The target was the ribosomal subunit interface protein from Patescibacteria bacterium, or possibly one domain of it.

Target sequence (residues named without a prefix): MNIYFQTKSVEINQREKNFMAHRLYLFNTFFSWDTNAYIDIERTRPSHHGDDLYYVSIKIDDPQNQYFTEEYQENIRKAFDQAYRDMFRVVRSHRNKSRNLARRAGAKIKKLLKKRR

Starting antibody Fv (H: for heavy and L: for light, each chain numbered sequentially): VH: DVQLQESGPSLVKPSQTLSLTCSVTGDSITSRYWSWIRKFPGNRLEYMGYVNEFGDTVYNPSLKSRISITRDTSKNQYYLDLNSVTTEDTATYYCANEFLDYWGQGTLVTVSA VL: DIVLTQSPATLSVTPGNSVSLSCRASQSVKDFLHWYQQKSHESPRLLIKYADERESGIPSRFRGRGRGTRFRLSINSVETEDFGMYFCQQSVNPPSTFGGGTKLEIK

This is the structural model for those sequences.
């Protein structure tokens, strides 16, 4: 997995990058080695309220699939943690759907073969 | 500060299940990943697996058919079960956090007839 | 699995001298190479994370360097408390793996 950071209106240091990358490497069990991950981080300003919100998105490009999650939170760490949790759920859900689709396709093929005989 | 403490039997017979408990204080087991590591005679370390903050597990493929990591959030404990043990499973077993910066004291488990 | 090869297996040193320990990875681990110290009857202690970042409370005589496949841990002016085992660990590709260790002993 190769990990790329892009920032807008915010700076992140190498320590913060290492933490986020370390967490994403725990996903390597679900992906091939040529997977790319993109972490976008932006400080935004709510109109009329004065407190900044932080945007984090995680995009994972596996050779067969693309996954995307995004979150707005009061700080970068919370936004990243939530986007990471969402990503884990999305990847797990897609794996279950793919296994179910493979089972249904296999059963349909068997039914068609039985009908021709 | 986070503290981890392993507990369980020090002697297990071949073919039985090795069962260990890690008690965690100073942090919730639902907020982090929690690991099991073992050290063989001869100083070889092996990462066995983890349970994450969602209760999902990832195991070393060499152990996947024999290993189970579970947790009890009400006791703030997580567990290692290693079934069908042999003398080659004799090791010191450690629990640790996700980045391996906090370790338990370790418990030696001997597998012997 | 990523194989980490540590050398030398044993390093004998007189206190006050400096040493360098080697860890070589079978494929790139980028910066995700960590160093641990383990003394007799103790648990491993994290010294250096992400190749060159000292853990809190670790003396400045411990320094890590490297990137990709070749890494070194330097101990400047070895003290008697520094004797023990040293392990490298990679966290870039599951399963996480450890080197075979270097024993640092008194000459």
């Amino acid at each position: 997995m190769n990990i790329y950071f892009q920032t807008k209106s915010v700076e992140i240091n190498q320590r913060e990058k290492n933490f986020m990358a370390h967490r994403l490497y725990l996903f390597n069990t679900f992906f091939s080695w040529d997977t790319n991950a993109y972490i976008d981080i932006e400080r935004t300003r709510p109109s009329h309220h004065g407190d900044d919100l932080y945007y984090v998105s995680i995009k994972i490009d596996d050779p067969q699939n693309q996954y995307f999650t995004e979150e707005y939170q009061e700080n970068i760490r919370k936004a990243f943690d939530q986007a990471y949790r969402d990503m884990f759920r999305v990847v797990r859900s897609h794996r279950n759907k793919s296994r179910n689709l493979a089972r249904r396709a296999g059963a349909k093929i068997k039914k068609l073969l039985k009908k021709r005989r | 500060d986070v503290q981890l403490q392993e507990s369980g039997p020090s002697l297990v017979k071949p073919s039985q299940t090795l069962s260990l408990t890690c008690s965690v204080t100073g942090d919730s087991i639902t907020s982090r990943y929690w690991s099991w590591i073992r050290k063989f005679p001869g100083n070889r370390l092996e990462y066995m697996g983890y349970v994450n903050e969602f209760g999902d597990t990832v195991y070393n493929p060499s152990l996947k058919s024999r290993i189970s990591i579970t947790r009890d959030t009400s006791k703030n404990q997580y567990y290692l079960d290693l079934n069908s043990v042999t003398t080659e499973d004799t090791a010191t077993y450690y629990c640790a956090n996700e980045f391996l910066d906090y370790w338990g004291q370790g418990t030696l488990v001997t597998v012997s007839a | 699995d990523i194989v980490l090869t540590q050398s030398p297996a044993t390093l004998s040193v007189t206190p006050g001298n400096s040493v360098s320990l080697s860890c070589r990875a079978s494929q790139s681990v980028k910066d995700f190479l960590h160093w641990y110290q383990q003394k007799s009857h103790e648990s491993p202690r994290l010294l250096i994370k992400y190749a060159d970042e000292r853990e809190s409370g670790i003396p400045s005589r411990f320094r890590g360097r490297g990137r990709g496949t070749r890494f070194r841990l330097s101990i400047n002016s070895v003290e008697t408390e520094d004797f023990g085992m040293y392990f490298c660990q990679q966290s870039v590709n599951p399963p996480s793996t450890f080197g075979g260790g270097t024993k640092l002993e008194i000459k």

Every structure and binding effect here was computed rather than measured, so any of them may be mistaken.

## Trial 1: L:Phe32Leu

We began in CDR-L1 with L:Phe32Leu, which was predicted to be deleterious. In the starting design, our first parent, the phenylalanine lay against Asn18, Ala21, His22 and Tyr25 on a target helix. With leucine, the complex could not be modelled reliably. Leucine is hydrophobic too, so the loss suggested that this patch needed the breadth of a flat ring.

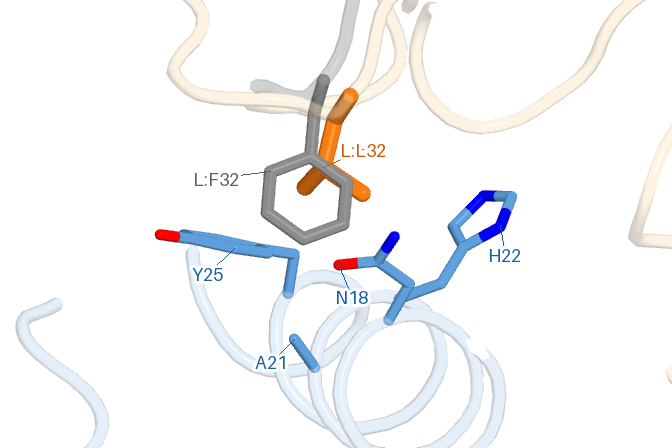
L:Phe32Leu is shown with the old side chain in gray, the new one in orange, and target residues Asn18, Ala21, His22 and Tyr25 in blue. Throughout, dashed lines are the polar contacts of just the one model drawn; some don't hold up in repeat predictions, and the text doesn't count them.

## Trial 2: H:Asp56Arg

With H:Asp56Arg, in CDR-H2, predicted affinity decreased sharply. The aspartate had rested against Phe88 and Arg92, forming a salt bridge with the latter. The variant gave no dependable binding geometry, but a likely explanation was that a long, positive side chain had turned attraction to Arg92 into repulsion.

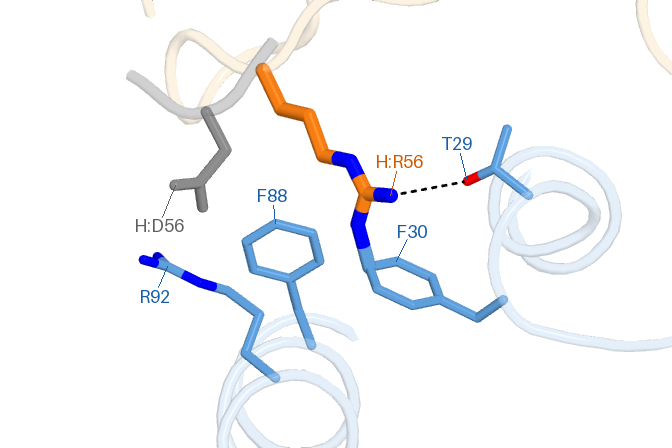
H:Asp56Arg is shown with target residues Thr29, Phe30, Phe88 and Arg92.

## Trial 3: L:Asp31Gln

L:Asp31Gln, back in CDR-L1, was predicted to be neutral. The aspartate had made no consistent contact with the target, whereas the longer glutamine reached Asn18 and hydrogen-bonded to it. An added bond need not pay, since polar groups give up bonds to water to make it. The starting design remained the parent.

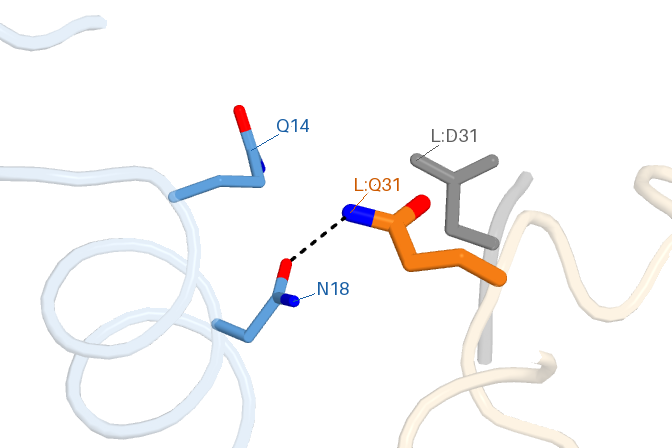
L:Asp31Gln is shown with target residues Gln14 and Asn18.

## Trial 4: L:Lys49Glu

The framework substitution L:Lys49Glu was strongly disfavored by the calculation. The lysine had sat near Arg15, positive beside positive, so you might have expected a glutamate to help. Instead, the antibody could no longer be placed with any certainty, and the contacts did not explain why. One possibility was a clash of charge with L:Glu53, which already paired with Arg15.

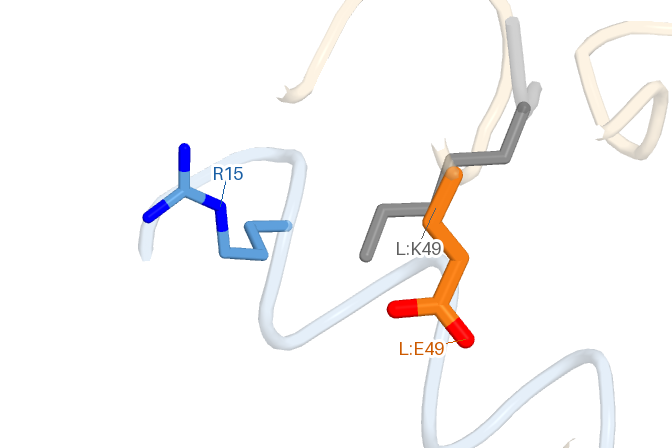
L:Lys49Glu is shown with target residue Arg15.

## Trial 5: H:Glu53Lys

H:Glu53Lys, in CDR-H2, brought a large predicted loss. The glutamate had formed salt bridges with Arg23 and Arg85, and no trustworthy model of the lysine complex emerged. Reversing the charge presumably removed those attractions while putting a positive group among the target's arginines.

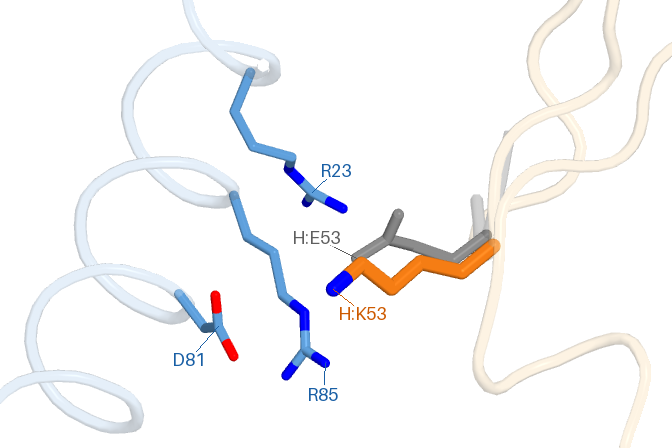
H:Glu53Lys is shown with target residues Arg23, Asp81 and Arg85, the variant overlaid on the parent's pose.

## Trial 6: H:Asn52Tyr + L:Pro94Thr

The pair H:Asn52Tyr + L:Pro94Thr came out ahead in the prediction and became the parent. In CDR-H2, the asparagine had only grazed Phe88, while the tyrosine lay against both Tyr84 and Phe88. In CDR-L3, the proline had rested on Asn28 and Thr29, and the threonine now hydrogen-bonded to the backbone of Tyr25. Unlike proline, threonine offers a hydroxyl and a backbone NH.

The surroundings shifted too. H:Tyr33 gained contact with Phe88 and H:Phe99 with Leu26, while H:Phe54 left Arg85 and Phe88, and H:Glu53 lost its salt bridge to Arg23. Either the aromatic packing or the hydrogen bonding could have helped, since neither substitution was tried alone.

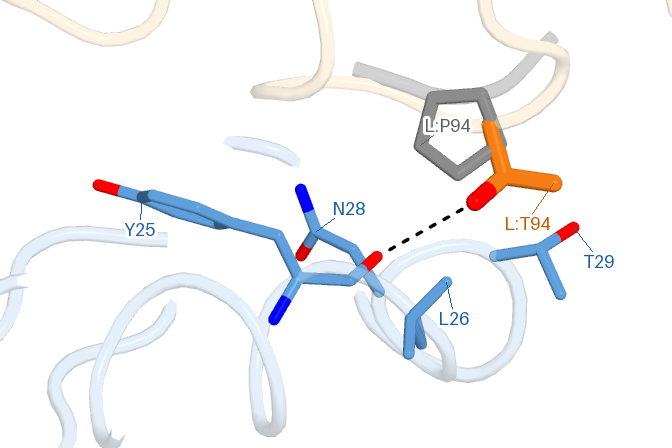
L:Pro94Thr is shown with target residues Tyr25, Leu26, Asn28 and Thr29.

## Trial 7: H:Tyr50Phe

Predicted affinity decreased with H:Tyr50Phe, in CDR-H2. The tyrosine had both touched Leu26 and hydrogen-bonded to its backbone, and phenylalanine, lacking the hydroxyl, kept only the touch. The nearby H:Tyr52 took up a bond to that backbone but lost contact with Tyr84. The original hydroxyl therefore seemed to be an anchor that a neighbor could not fully replace.

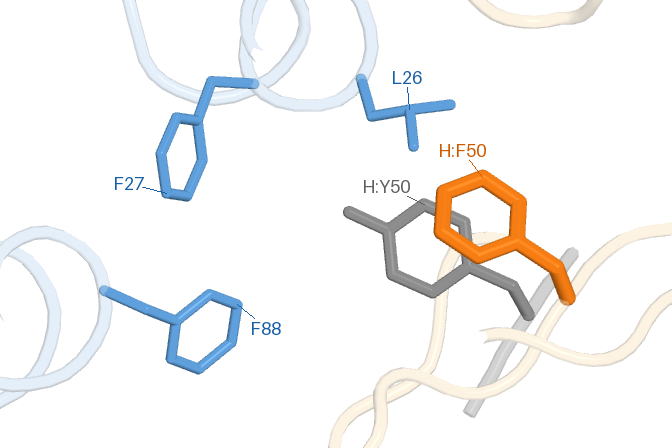
H:Tyr50Phe is shown with target residues Leu26, Phe27 and Phe88.

## Trial 8: H:Tyr52His + H:Asp56Ser

Together, H:Tyr52His + H:Asp56Ser fell far behind in the prediction. In the parent, both of these CDR-H2 residues had leaned on Phe88, and the tyrosine on Tyr84 as well. The variant's placement was too uncertain to interpret. Smaller side chains may have left that aromatic patch poorly covered, and serine also removed a negative charge near Arg92, but the effects could not be separated.

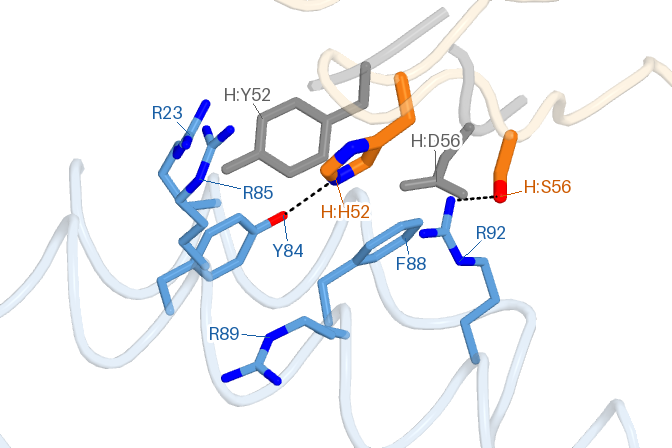
H:Tyr52His + H:Asp56Ser is shown with target residues including Tyr84, Arg85, Phe88 and Arg92.

## Trial 9: L:Val92Pro

The calculation disfavored L:Val92Pro, in CDR-L3. Valine had packed against Tyr25 and used its backbone to hydrogen-bond to Asn28. Proline touched His22, Tyr25 and Leu26, but that bond disappeared, and heavy-chain contacts around Phe30 and Phe88 were reshuffled. Its rigid ring may have bent the loop away from the bonding geometry, at a cost that broader packing did not repay.

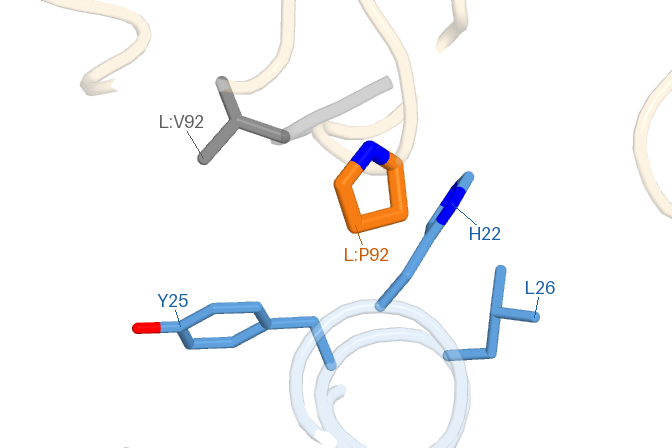
L:Val92Pro is shown with target residues His22, Tyr25 and Leu26, the parent overlaid on the new pose.

## Trial 10: L:Phe32Ser

L:Phe32Ser was predicted to be strongly deleterious. The parent's ring had covered the helix face from Asn18 to Tyr25, and with serine no credible arrangement of the complex was found. A small, polar side chain probably left most of that surface uncovered.

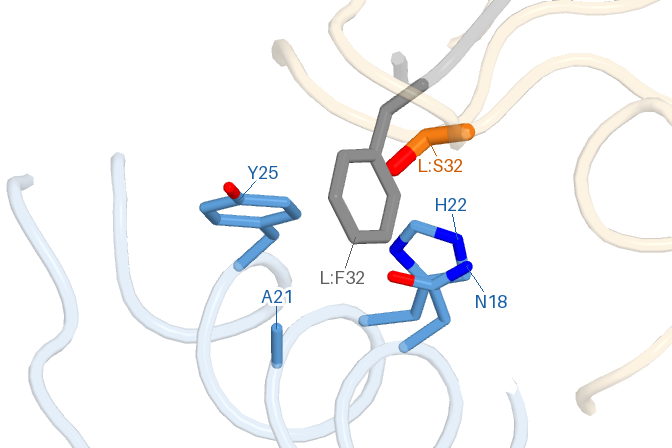
L:Phe32Ser is shown with target residues Asn18, Ala21, His22 and Tyr25.

## Trial 11: L:Phe32Gly

At the same position, L:Phe32Gly gave a large predicted loss. Glycine left no side chain to meet Asn18, Ala21, His22 or Tyr25, and the binding mode was again unresolved. It may also have loosened CDR-L1, although the missing ring was the simplest explanation shared with leucine and serine.

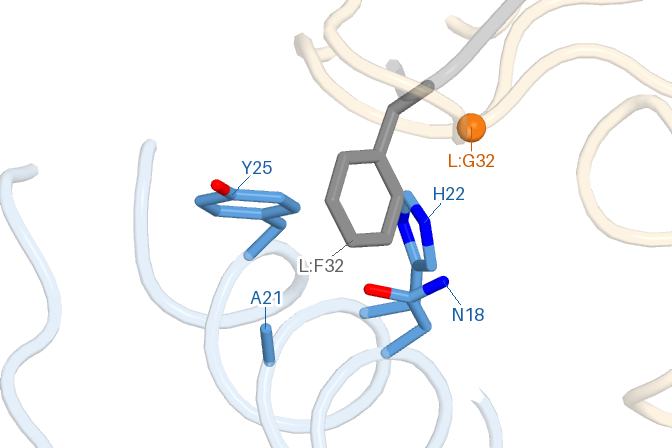
L:Phe32Gly is shown with target residues Asn18, Ala21, His22 and Tyr25.

## Trial 12: L:Pro95Leu

L:Pro95Leu, in CDR-L3, was predicted to be beneficial and was carried forward. Neither proline nor leucine made lasting contact with the target. Next door, however, L:Thr94 gained a backbone-to-backbone hydrogen bond with Tyr25 and packing against Leu26. Farther away, H:Phe54 reached Arg92, while H:Tyr33, H:Tyr50 and H:Tyr52 gave up some packing. The effect appeared to be indirect: removing proline's constraint may have let the loop settle more closely against the target.

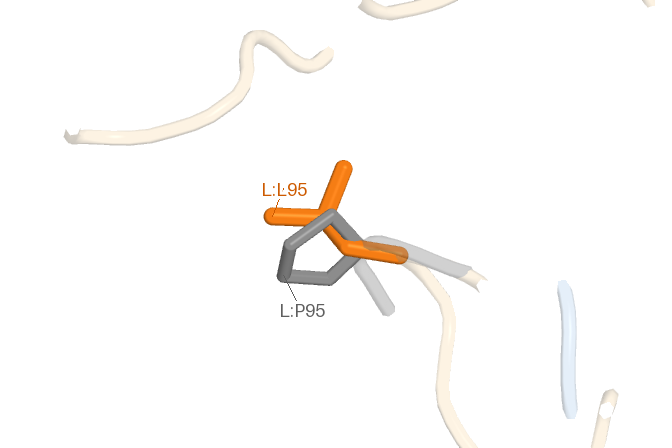
L:Pro95Leu is shown with no target residue near enough to be drawn.

## Trial 13: L:Lys30Thr + L:Phe32Ser

The CDR-L1 combination L:Lys30Thr + L:Phe32Ser was heavily disfavored by the calculation. The lysine had hydrogen-bonded to Tyr25 and the backbone of Met1, beside the phenylalanine's patch of helix. The variant yielded no reliable complex. Threonine may have been too short for those bonds, but L:Phe32Ser alone had already caused a large predicted loss, so we learned little about L:Lys30.

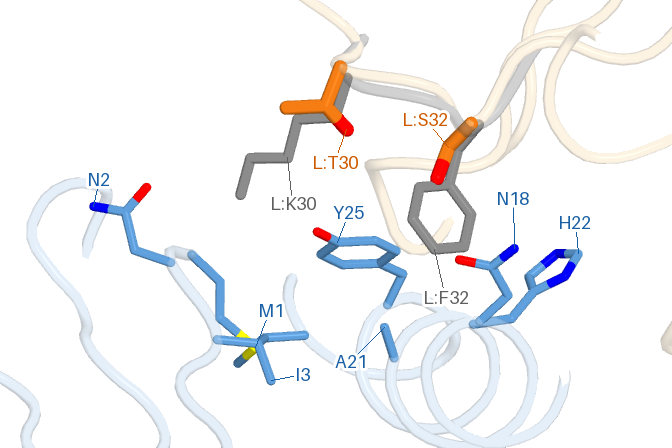
L:Lys30Thr + L:Phe32Ser is shown with target residues including Met1, Asn18, His22 and Tyr25, the variant overlaid on the parent's pose.

## Trial 14: L:Asp31Gln

L:Asp31Gln returned on the current parent, where predicted affinity increased, and it was kept. As in trial 3, glutamine formed a hydrogen bond to Asn18 where aspartate had made no stable contact. Those contacts did not explain why a once neutral substitution now helped. Perhaps the intervening substitutions had positioned the antibody to profit more from the bond.

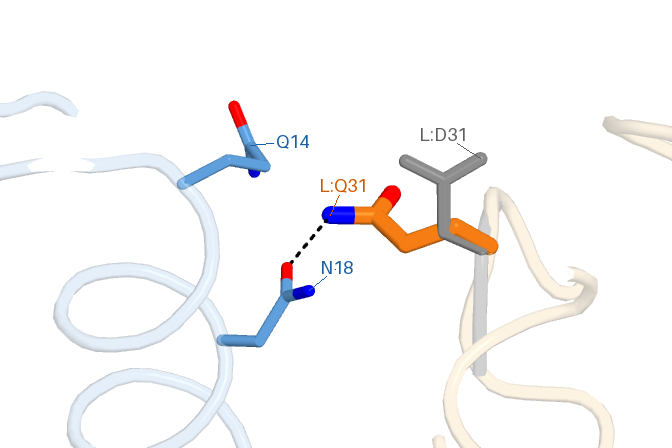
L:Asp31Gln is shown with target residues Gln14 and Asn18.

## Trial 15: H:Phe99Leu

In CDR-H3, H:Phe99Leu came out far behind in the prediction. Phenylalanine had spanned Phe19, His22, Arg23 and Leu26, and leucine reached all of these except Leu26. Elsewhere, H:Val58 lost Phe30, and L:Lys30 lost its hydrogen bonds to Met1 and Asn2. Such distant changes suggested that the ring helped seat the whole antibody.

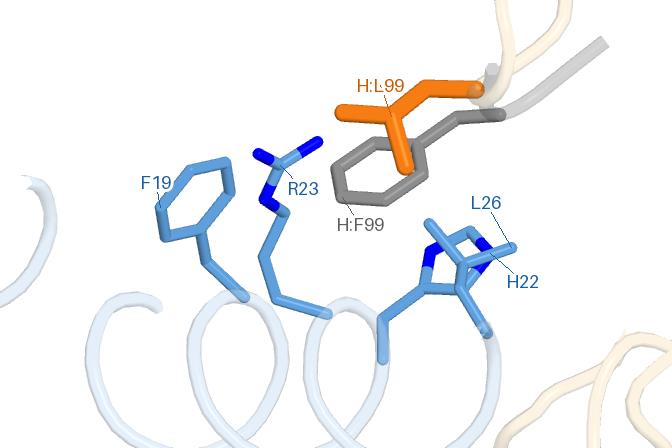
H:Phe99Leu is shown with target residues Phe19, His22, Arg23 and Leu26.

## Trial 16: H:Tyr33Phe + L:Ser91Gly

A predicted loss followed H:Tyr33Phe + L:Ser91Gly. In CDR-H1, phenylalanine preserved the tyrosine's packing against Leu26 and Tyr84, but not its hydrogen bond to Tyr84. In CDR-L3, serine had touched and hydrogen-bonded to His22, whereas glycine merely brushed His22 and Tyr25. H:Glu98 also lost packing against Arg23. Each substitution removed a bonding hydroxyl, and either or both could have been responsible.

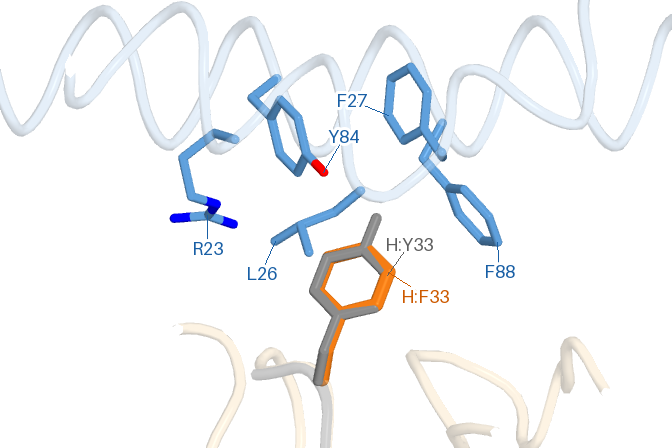
H:Tyr33Phe is shown with target residues including Leu26, Tyr84 and Phe88.

## Trial 17: L:Phe32Tyr

With L:Phe32Tyr, predicted affinity decreased steeply. Tyrosine retained the ring that had met Asn18, Ala21, His22 and Tyr25, yet the complex could not be modelled with confidence. Aromatic character alone was apparently insufficient. The hydroxyl may have been crowded or buried without a partner, and all the variants here were consistent with a close fit to phenylalanine.

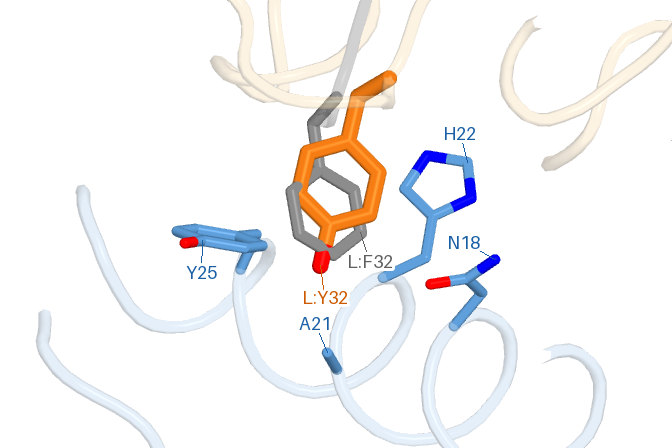
L:Phe32Tyr is shown with target residues Asn18, Ala21, His22 and Tyr25.

## What the predictions favored

The best design came from trial 14 and carried H:Asn52Tyr + L:Asp31Gln + L:Pro94Thr + L:Pro95Leu. It came out far ahead of the start in the prediction, with a confidently modelled interface.

Its sequence was: VH: DVQLQESGPSLVKPSQTLSLTCSVTGDSITSRYWSWIRKFPGNRLEYMGYVYEFGDTVYNPSLKSRISITRDTSKNQYYLDLNSVTTEDTATYYCANEFLDYWGQGTLVTVSA VL: DIVLTQSPATLSVTPGNSVSLSCRASQSVKQFLHWYQQKSHESPRLLIKYADERESGIPSRFRGRGRGTRFRLSINSVETEDFGMYFCQQSVNTLSTFGGGTKLEIK

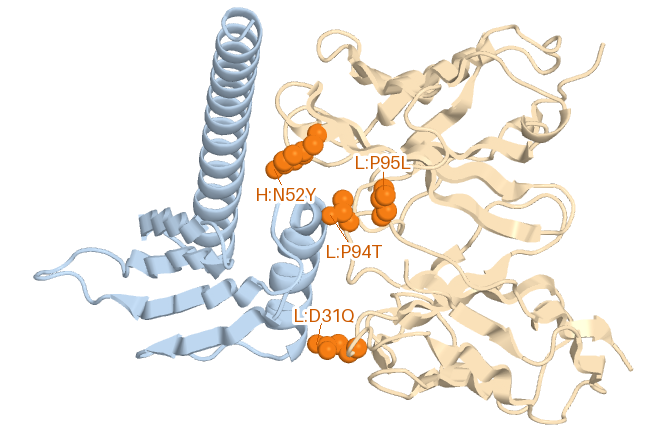
The whole final complex is shown with the target in pale blue, the binder in pale orange, and side chains that differ from the start as orange spheres.

So what did this target want? Along the helix from Asn18 to Leu26, the predictions favored phenylalanine at both L:32 and H:99. Around Phe88 they favored the design with H:Tyr52, although that residue arrived together with L:Thr94.

They also favored well-placed hydrogen bonds: H:Tyr50 to the Leu26 backbone, L:Gln31 to Asn18 in the later parent, and the L:Val92 backbone to Asn28. L:Thr94 bonded along the stretch from Tyr25 to Thr29, apparently helped by leucine in place of proline at L:95. The hydroxyls of H:Tyr33 and L:Ser91 were worth keeping, at least as a pair.

The target's arginines were met by acidic residues. In the final model, H:Glu53 paired with Arg89, H:Asp56 with Arg92, H:Glu98 with Arg23 and L:Glu53 with Arg15, though only the first two positions were tested.

The predictions argued against positive charges at H:53 or H:56, proline at L:92, and shrinking or hydroxylating the key phenylalanine at L:32. They likewise discouraged leucine at H:99 and glutamate at L:49, where an apparently complementary charge brought a large predicted loss.